Q: The target is an Apea-like HEPN domain-containing protein from Pseudomonadota: MPIEDDGDIVRGLGFVSMYAAWVEEDVDDLLRMMSSIQEFDEKKQRWPISRKLDHAANLVAQLKSDELSALPDALLGAKDLFDRRNEFVHGRIYAGLDRTDYIKGGRPNAPTKTIASAELYALANEIWEYRGHLIGPQLFRLPRAVDNYAKLEPPKE

The starting design is an 84-residue minibinder: NDSDEENAKQDAELLKGMLELAEEILAENPDVADPEEIMKSPKVQKKVLKFAKKLSKKVVKASPLSLFVIKQYAIKHIAQIRSQ

Predicted complex (target, then binder):
Amino acid sequence: MPIEDDGDIVRGLGFVSMYAAWVEEDVDDLLRMMSSIQEFDEKKQRWPISRKLDHAANLVAQLKSDELSALPDALLGAKDLFDRRNEFVHGRIYAGLDRTDYIKGGRPNAPTKTIASAELYALANEIWEYRGHLIGPQLFRLPRAVDNYAKLEPPKE
Amino acid sequence: NDSDEENAKQDAELLKGMLELAEEILAENPDVADPEEIMKSPKVQKKVLKFAKKLSKKVVKASPLSLFVIKQYAIKHIAQIRSQ
């Protein structure tokens, strides 16, 4: 369900942070599901999300599952969402409270909402929607593909 | 390919069903602040199991992992609804 942009930057940052953390949890869960292929140990759990996404995409591709054919690209595509999240977190924190001043220092009759507010809520909603790429794989396709891979490993000859 | 189209339709139905499940659970538990505590309720567990069995009849056999995933999605949907 889309979050309405009410112009509140702190609220918007909260949603972006919360949704991004939930997607990272989902990625960690995918990697745990594939532990029988390659262990998801403490070192990997501490990886930056971008590296976990690369790793997950690579492992999914190794399963050679037709029903997961779209998942590697979806995982690699998530990197853009996290890069944009990072821009808000790092840039916004440094200039964040001053960003509120930019909103107030706008031109006469300028809307109280800024382009930063619109971009922030759009990002939050994009991250929320992104979870749709992971729900089917988590529930059905990845567990099935991992089971099949264990049974149907390359022919021994 | 055909499996990608079927998967997209399945994923859309799953998201809609998950949202509906979360809304129903929340409406039945308005006084419990922590969504994780809501999910511990035997009544809620039974509702989640019923949802998982419905999915199994259509698509895939339910599993303990599937139940965990459904609960996590419901927790996140409830938290999202309450955060608005």

How does it sit on the target?

A: Mainly through its first and fourth helices. Binder L14, M18, V69 and I70 cover a hydrophobic patch formed by target I135, L139 and F140. Binder D11 forms a salt bridge with target R141, and binder K76 with target E25 and D26. All structures and binding outcomes here are computed estimates, and none has been measured.

Q: Could L15W/K76Y cost the binder some of its grip?

A: Yes, the predicted grip loosens drastically. In the parent, the best design so far, L15 lies against target G132 and I135, and K76 pairs with acidic residues. Crowding at 15 and lost charge at 76 are plausible causes, but the mutant cannot be placed reliably.

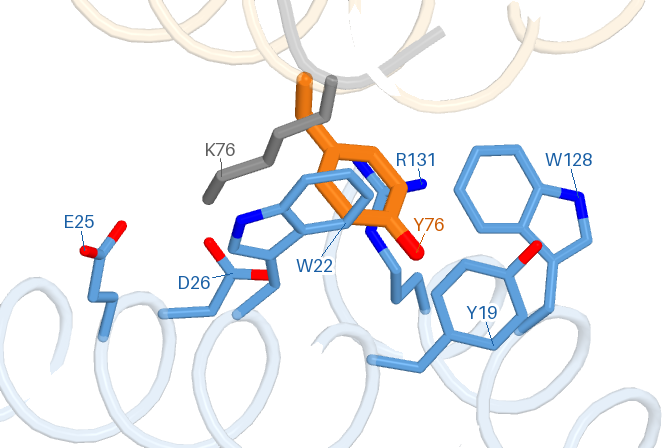
K76Y, with the mutant laid onto the parent's pose, shows the old side chain in gray, the new in orange, and target residues including W22, E25, D26 and R131 in blue. Only one of the repeated predictions is pictured each time, with dashes for its possible hydrogen bonds; a bond that most other predictions lack is treated as absent in the text.

Q: Does N7D/L14S give the target a stronger partner than the parent?

A: No, a far weaker one is predicted. The parent's N7 hydrogen-bonds to the backbone of target E67, and its L14 sits on the hydrophobic patch. Small, polar serine would probably cover that patch poorly, though there is no dependable pose and the mutations' effects cannot be separated.

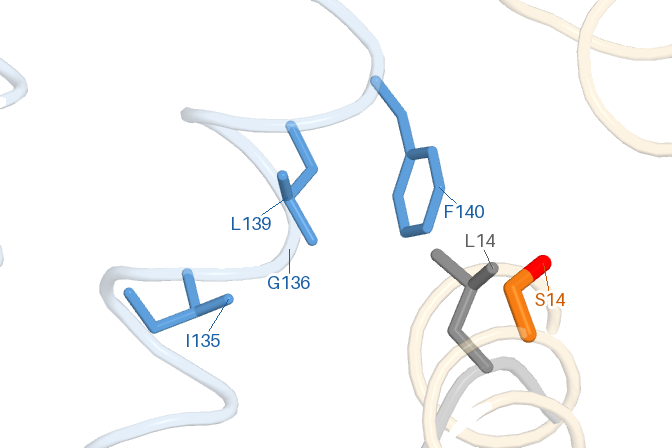
L14S is shown with target I135, G136, L139 and F140.

Q: Good or bad for binding: D4P/L15G?

A: Good, by prediction, and this mutant becomes the parent. Proline gives up a hydrogen bond to target S69, and glycine only grazes target G132, I135 and G136. The binder shifts, bringing its D11 snugly against target G136, P137 and R141. Removing leucine may let the first helix settle closer, but either mutation could be responsible.

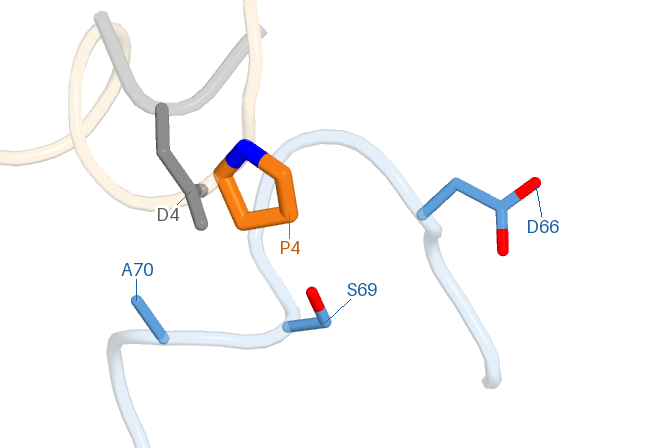
D4P is shown with target D66, S69 and A70.

Q: Could Q84F loosen the binder's hold?

A: No, the modelled hold stays about as before, so the parent is kept. The binder's last residue already rests on target M18 and W22. Phenylalanine also reaches target G14 and F15, without evident benefit.

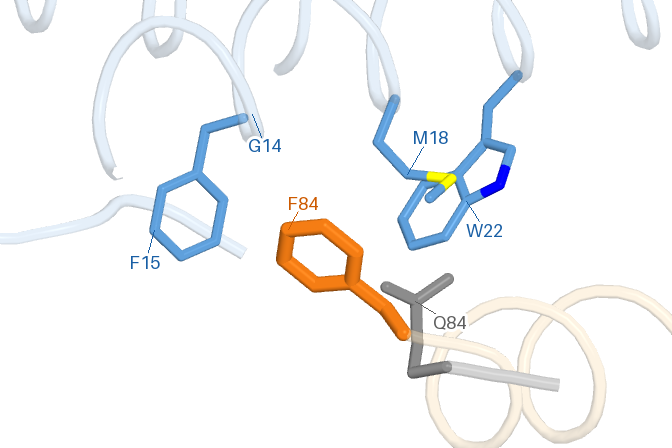
Q84F is shown with target G14, F15, M18 and W22.

Q: Does V69W make a stronger partner?

A: No, a roughly equivalent one is expected, and valine stays. This fourth-helix position trades contact with target L139 for M33 and P143, so one hydrophobic contact may simply substitute for another.

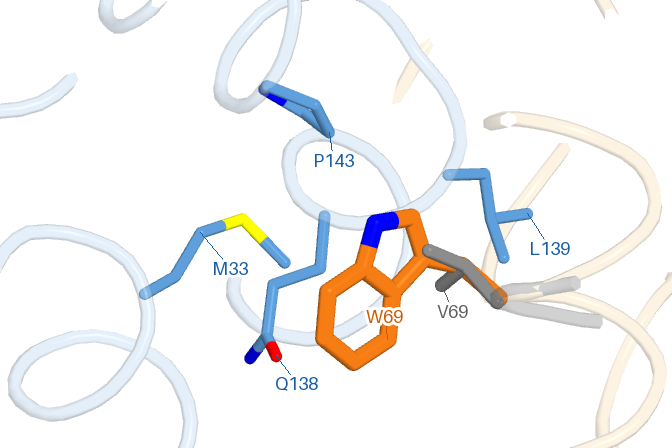
V69W is shown with target M33, Q138, L139 and P143.

Q: Is Y73Q good or bad for binding?

A: Good in the predictions, and it is carried forward. On the fourth helix, tyrosine leans against target I135 and Q138, whereas glutamine hydrogen-bonds to Q138. A slimmer, polar side chain seems to suit that target amide better than a ring does.

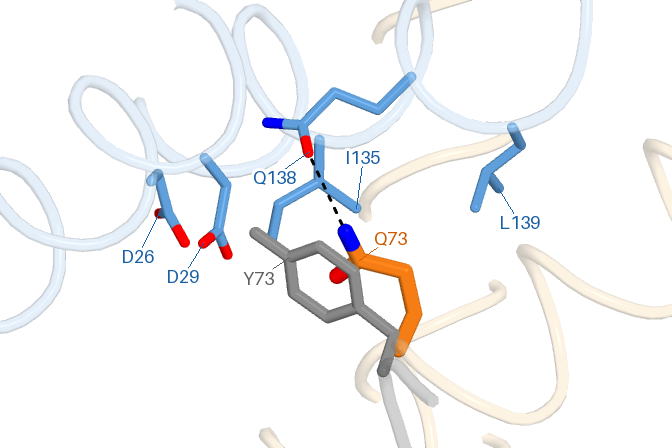
Y73Q is shown with target D26, D29, I135, Q138 and L139.

Q: Could A8E cost some grip?

A: No, the computed grip is much the same, and alanine stays. From the first helix, alanine just brushes target A70 and H133. Glutamate contacts both, reaches target A74 and hydrogen-bonds to H133. The cost of partly burying a charge may offset those gains.

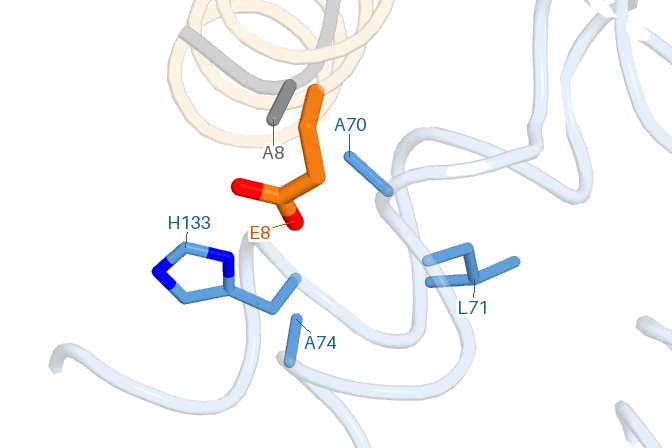
A8E is shown with target A70, L71, A74 and H133.

Q: Does the target get a stronger partner with K16N?

A: No, a comparable one by prediction, so the parent stands. Asparagine loses this first-helix lysine's salt bridge to target E129. That pairing may be worth little, or a new hydrogen bond from binder N7 to target S69 may compensate.

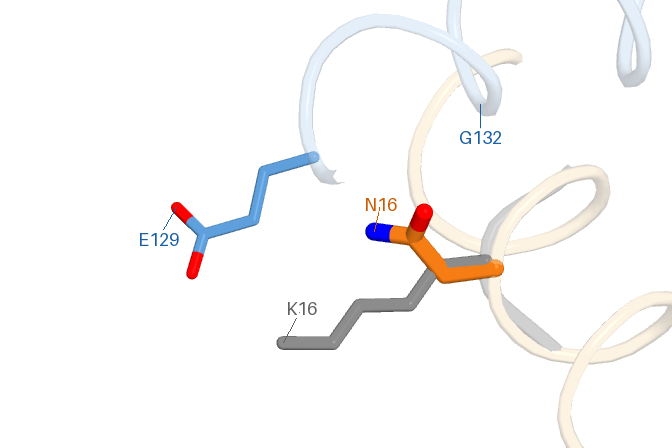
K16N is shown with target E129 and G132.

Q: Good or bad for binding: L19K?

A: Bad, as modelled, so leucine stays. It nestles against target W128, R131 and I135 from the first helix. Lysine meets target M1 instead, the pose shifts, and binder N7 loses its bond to the target backbone. A positive charge probably fits poorly beside hydrophobic residues and an arginine.

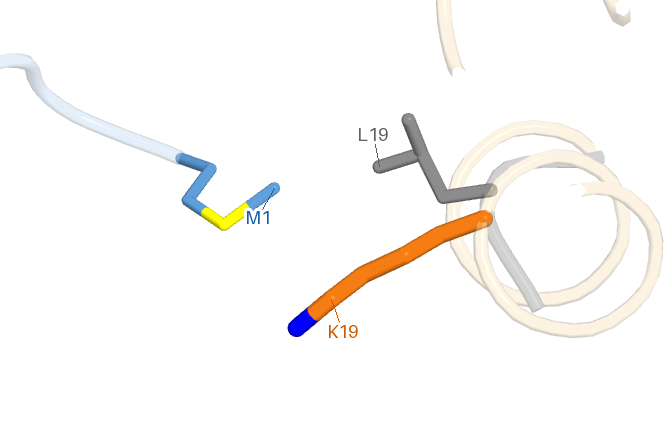
L19K is shown with target M1, with the old binder laid onto the new pose.

Q: Could E23V weaken the grip?

A: No, the predicted grip hardly changes, and the parent is kept. This first-helix glutamate rests on target M1, which valine scarcely reaches, suggesting that the contact contributes little.

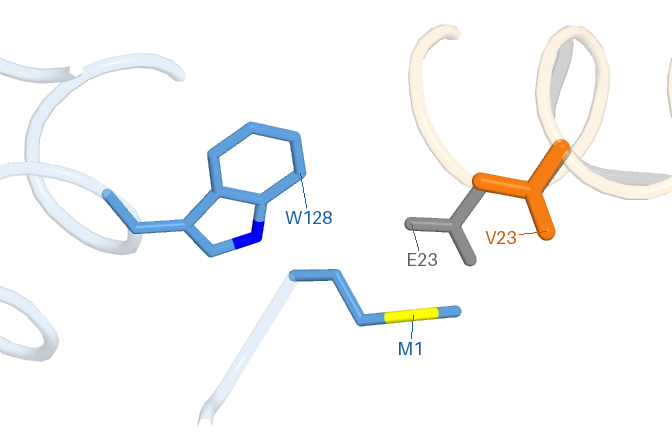
E23V is shown with target M1 and W128.

Q: Does K61N give the target a stronger partner?

A: No, a similar one is computed, and lysine stays. It sits in a binder loop, skimming target F140 and R144, while asparagine skims only R144. Neither side chain seems engaged enough to matter.

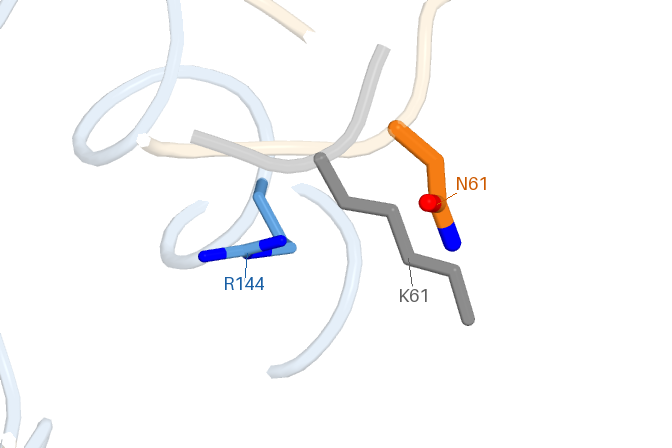
K61N is shown with target R144.

Q: Is N7H good or bad for binding?

A: Neither, by prediction, so asparagine stays. It hydrogen-bonds to target R141 and the backbone of target E67. Histidine keeps the backbone bond and lies against both residues, which may make up for the missing bond to arginine.

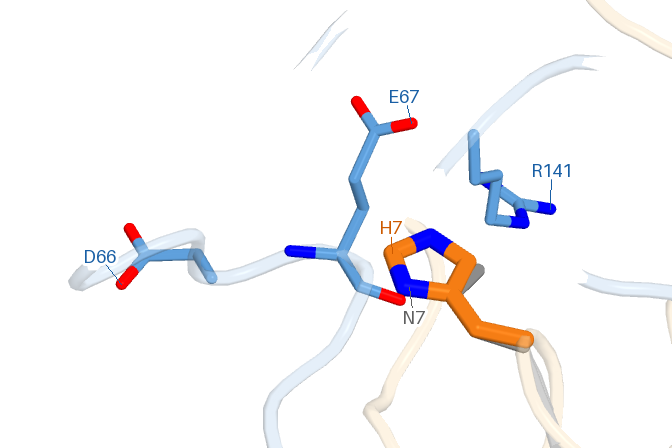
N7H is shown with target D66, E67 and R141.

Q: Could K76Y on its own cost the binder some grip?

A: Yes, the expected grip loosens, and lysine is retained. In this parent, it forms salt bridges from the fourth helix to target D26 and D29. Tyrosine offers only a hydrogen bond to D29, and binder S66 and Q73 lose their hydrogen bonds to the target. The acidic patch appears to favor a positive charge, despite target R131 nearby.

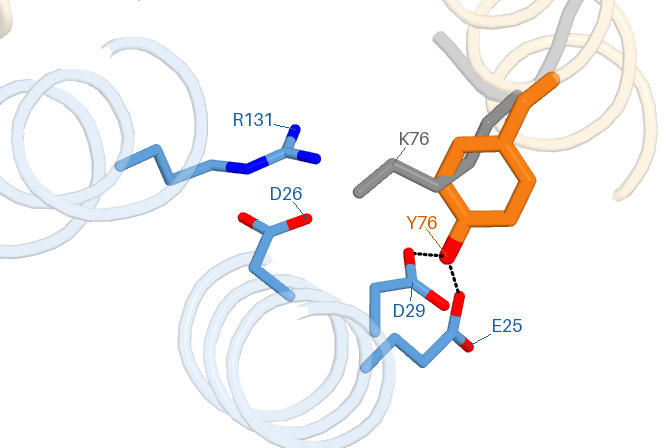
K76Y is shown with target E25, D26, D29 and R131.

Q: Does N7D/Q73F make a stronger partner than the parent?

A: No, a weaker one is predicted, and both are dropped. Aspartate gains a salt bridge to target R141 but loses the bond to target E67. Phenylalanine lies against target I135, Q138 and L139 without glutamine's hydrogen bond, and binder S66 loses its bond to the L139 backbone. The earlier tyrosine makes the ring a suspect, but this pair does not isolate it.

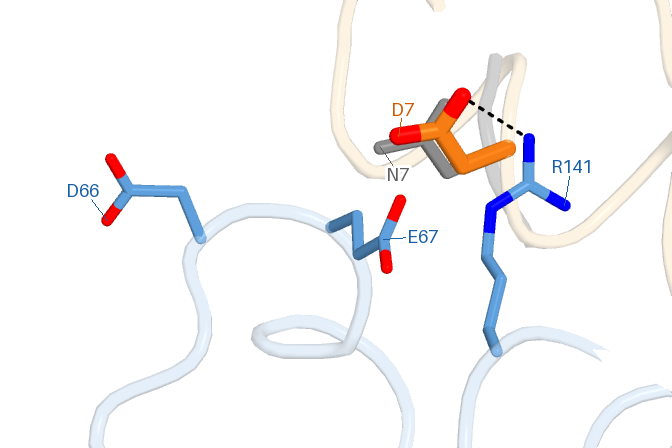
N7D is shown with target D66, E67 and R141.

Q: Good or bad for binding: D11Y/V60F?

A: Very bad in the predictions, so the parent stands. Tyrosine still meets target G136 and P137 but forfeits the salt bridge to target R141. Binder loop position 60 touches target F140 either way. The pose shifts, pulling binder A12 and M18 off target H133 and I135. Lost charge or added bulk could be responsible, and a new salt bridge from binder D2 to R141 does not rescue the mutant.

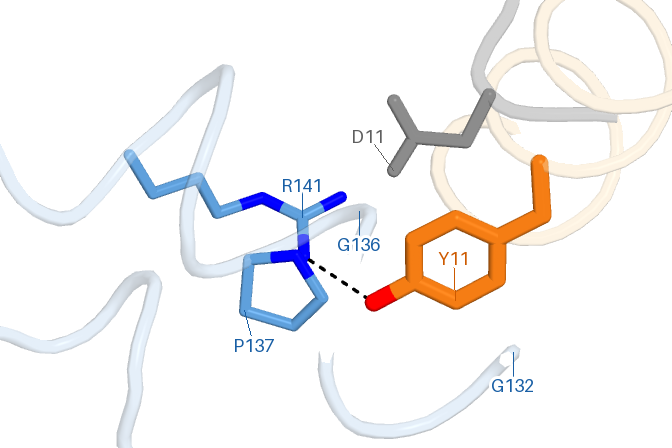
D11Y is shown with target G132, G136, P137 and R141, with the old binder laid onto the new pose.

Q: Could Q73W loosen the hold?

A: Yes, the modelled hold weakens, so glutamine stays. Tryptophan covers target I135, Q138 and L139, but the hydrogen bond to Q138 disappears, as does binder S66's bond to the L139 backbone. This supports the inference that polar pairing is worth more here than aromatic bulk.

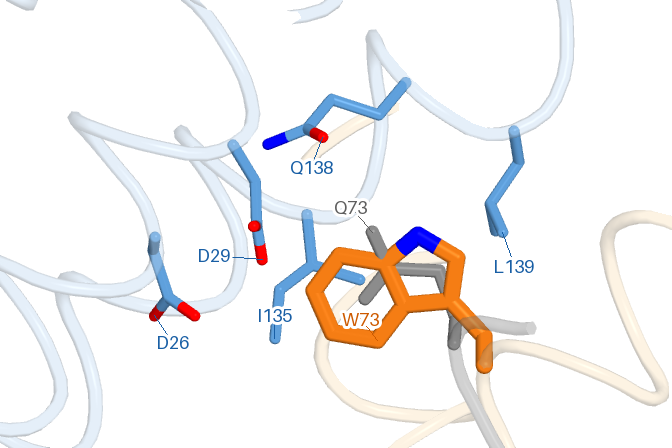
Q73W is shown with target D26, D29, I135, Q138 and L139.

Q: Does Q10R give the target a stronger partner?

A: No, an about equal one is expected, and the parent is kept. On the first helix, a hydrogen bond to target R141 gives way to contact between like charges. Binder N7 switches its hydrogen bonds to target S69 and the backbone of target D66, perhaps cushioning the change.

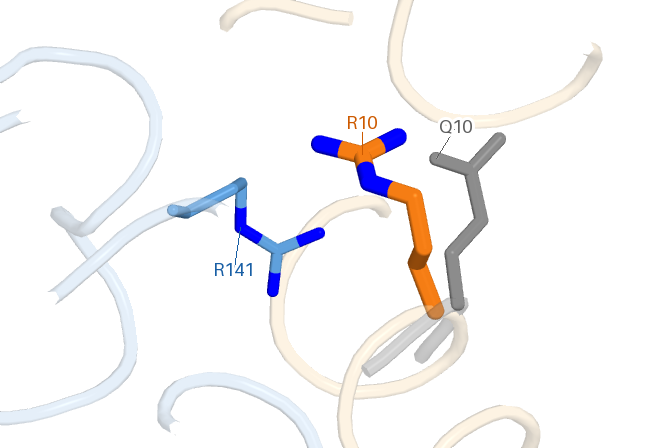
Q10R is shown with target R141.

Q: Good or bad for binding: L55G/Q84L?

A: Good, as computed, and the mutant becomes the parent. On the third helix, L55 has no steady target contact, while glycine grazes target F140. Binder S56 now meets F140 too, and the backbone of binder K61 hydrogen-bonds to target R144. Leucine at 84 loses a hydrogen bond to target Y19 but extends its contacts from target M18 and W22 to M1, F15 and Y19 as well. A closer fit at either site could explain the gain.

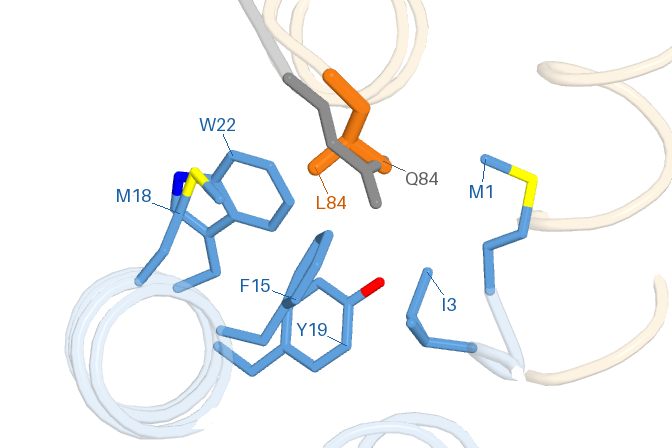
Q84L is shown with target M1, I3, F15, M18, Y19 and W22.

Q: Which design is best overall?

A: The one carrying D4P/L15G/L55G/Y73Q/Q84L, which has a confidently modelled interface and is predicted to bind far better than the start: NDSPEENAKQDAELGKGMLELAEEILAENPDVADPEEIMKSPKVQKKVLKFAKKGSKKVVKASPLSLFVIKQQAIKHIAQIRSL

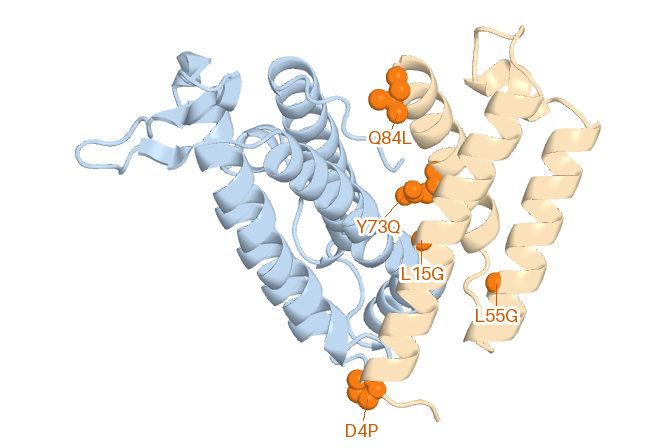
The whole final complex shows the target in pale blue, the binder in pale orange, and side chains that differ from the start as orange spheres.

Q: What does this target want from a binder?

A: The predictions favor a hydrophobic center flanked by matched charges. Binder L14, M18, L19, V69 and I70 cover target W128, I135, L139 and F140. An acidic residue at binder 11 pairs with target R141, and a basic one at binder 76 with target D26 and D29. Glutamine suits binder 73, where it hydrogen-bonds to target Q138, while binder N7 and S66 bond to the target backbone.

They also favor binder P4 with G15, and G55 with L84, though only as pairs. They disfavor aromatic rings at binder 73, tyrosine at 76 and lysine at 19, and strongly disfavor L15W/K76Y, N7D/L14S and D11Y/V60F. Extra contact alone, as with A8E or Q84F, brings no clear predicted gain.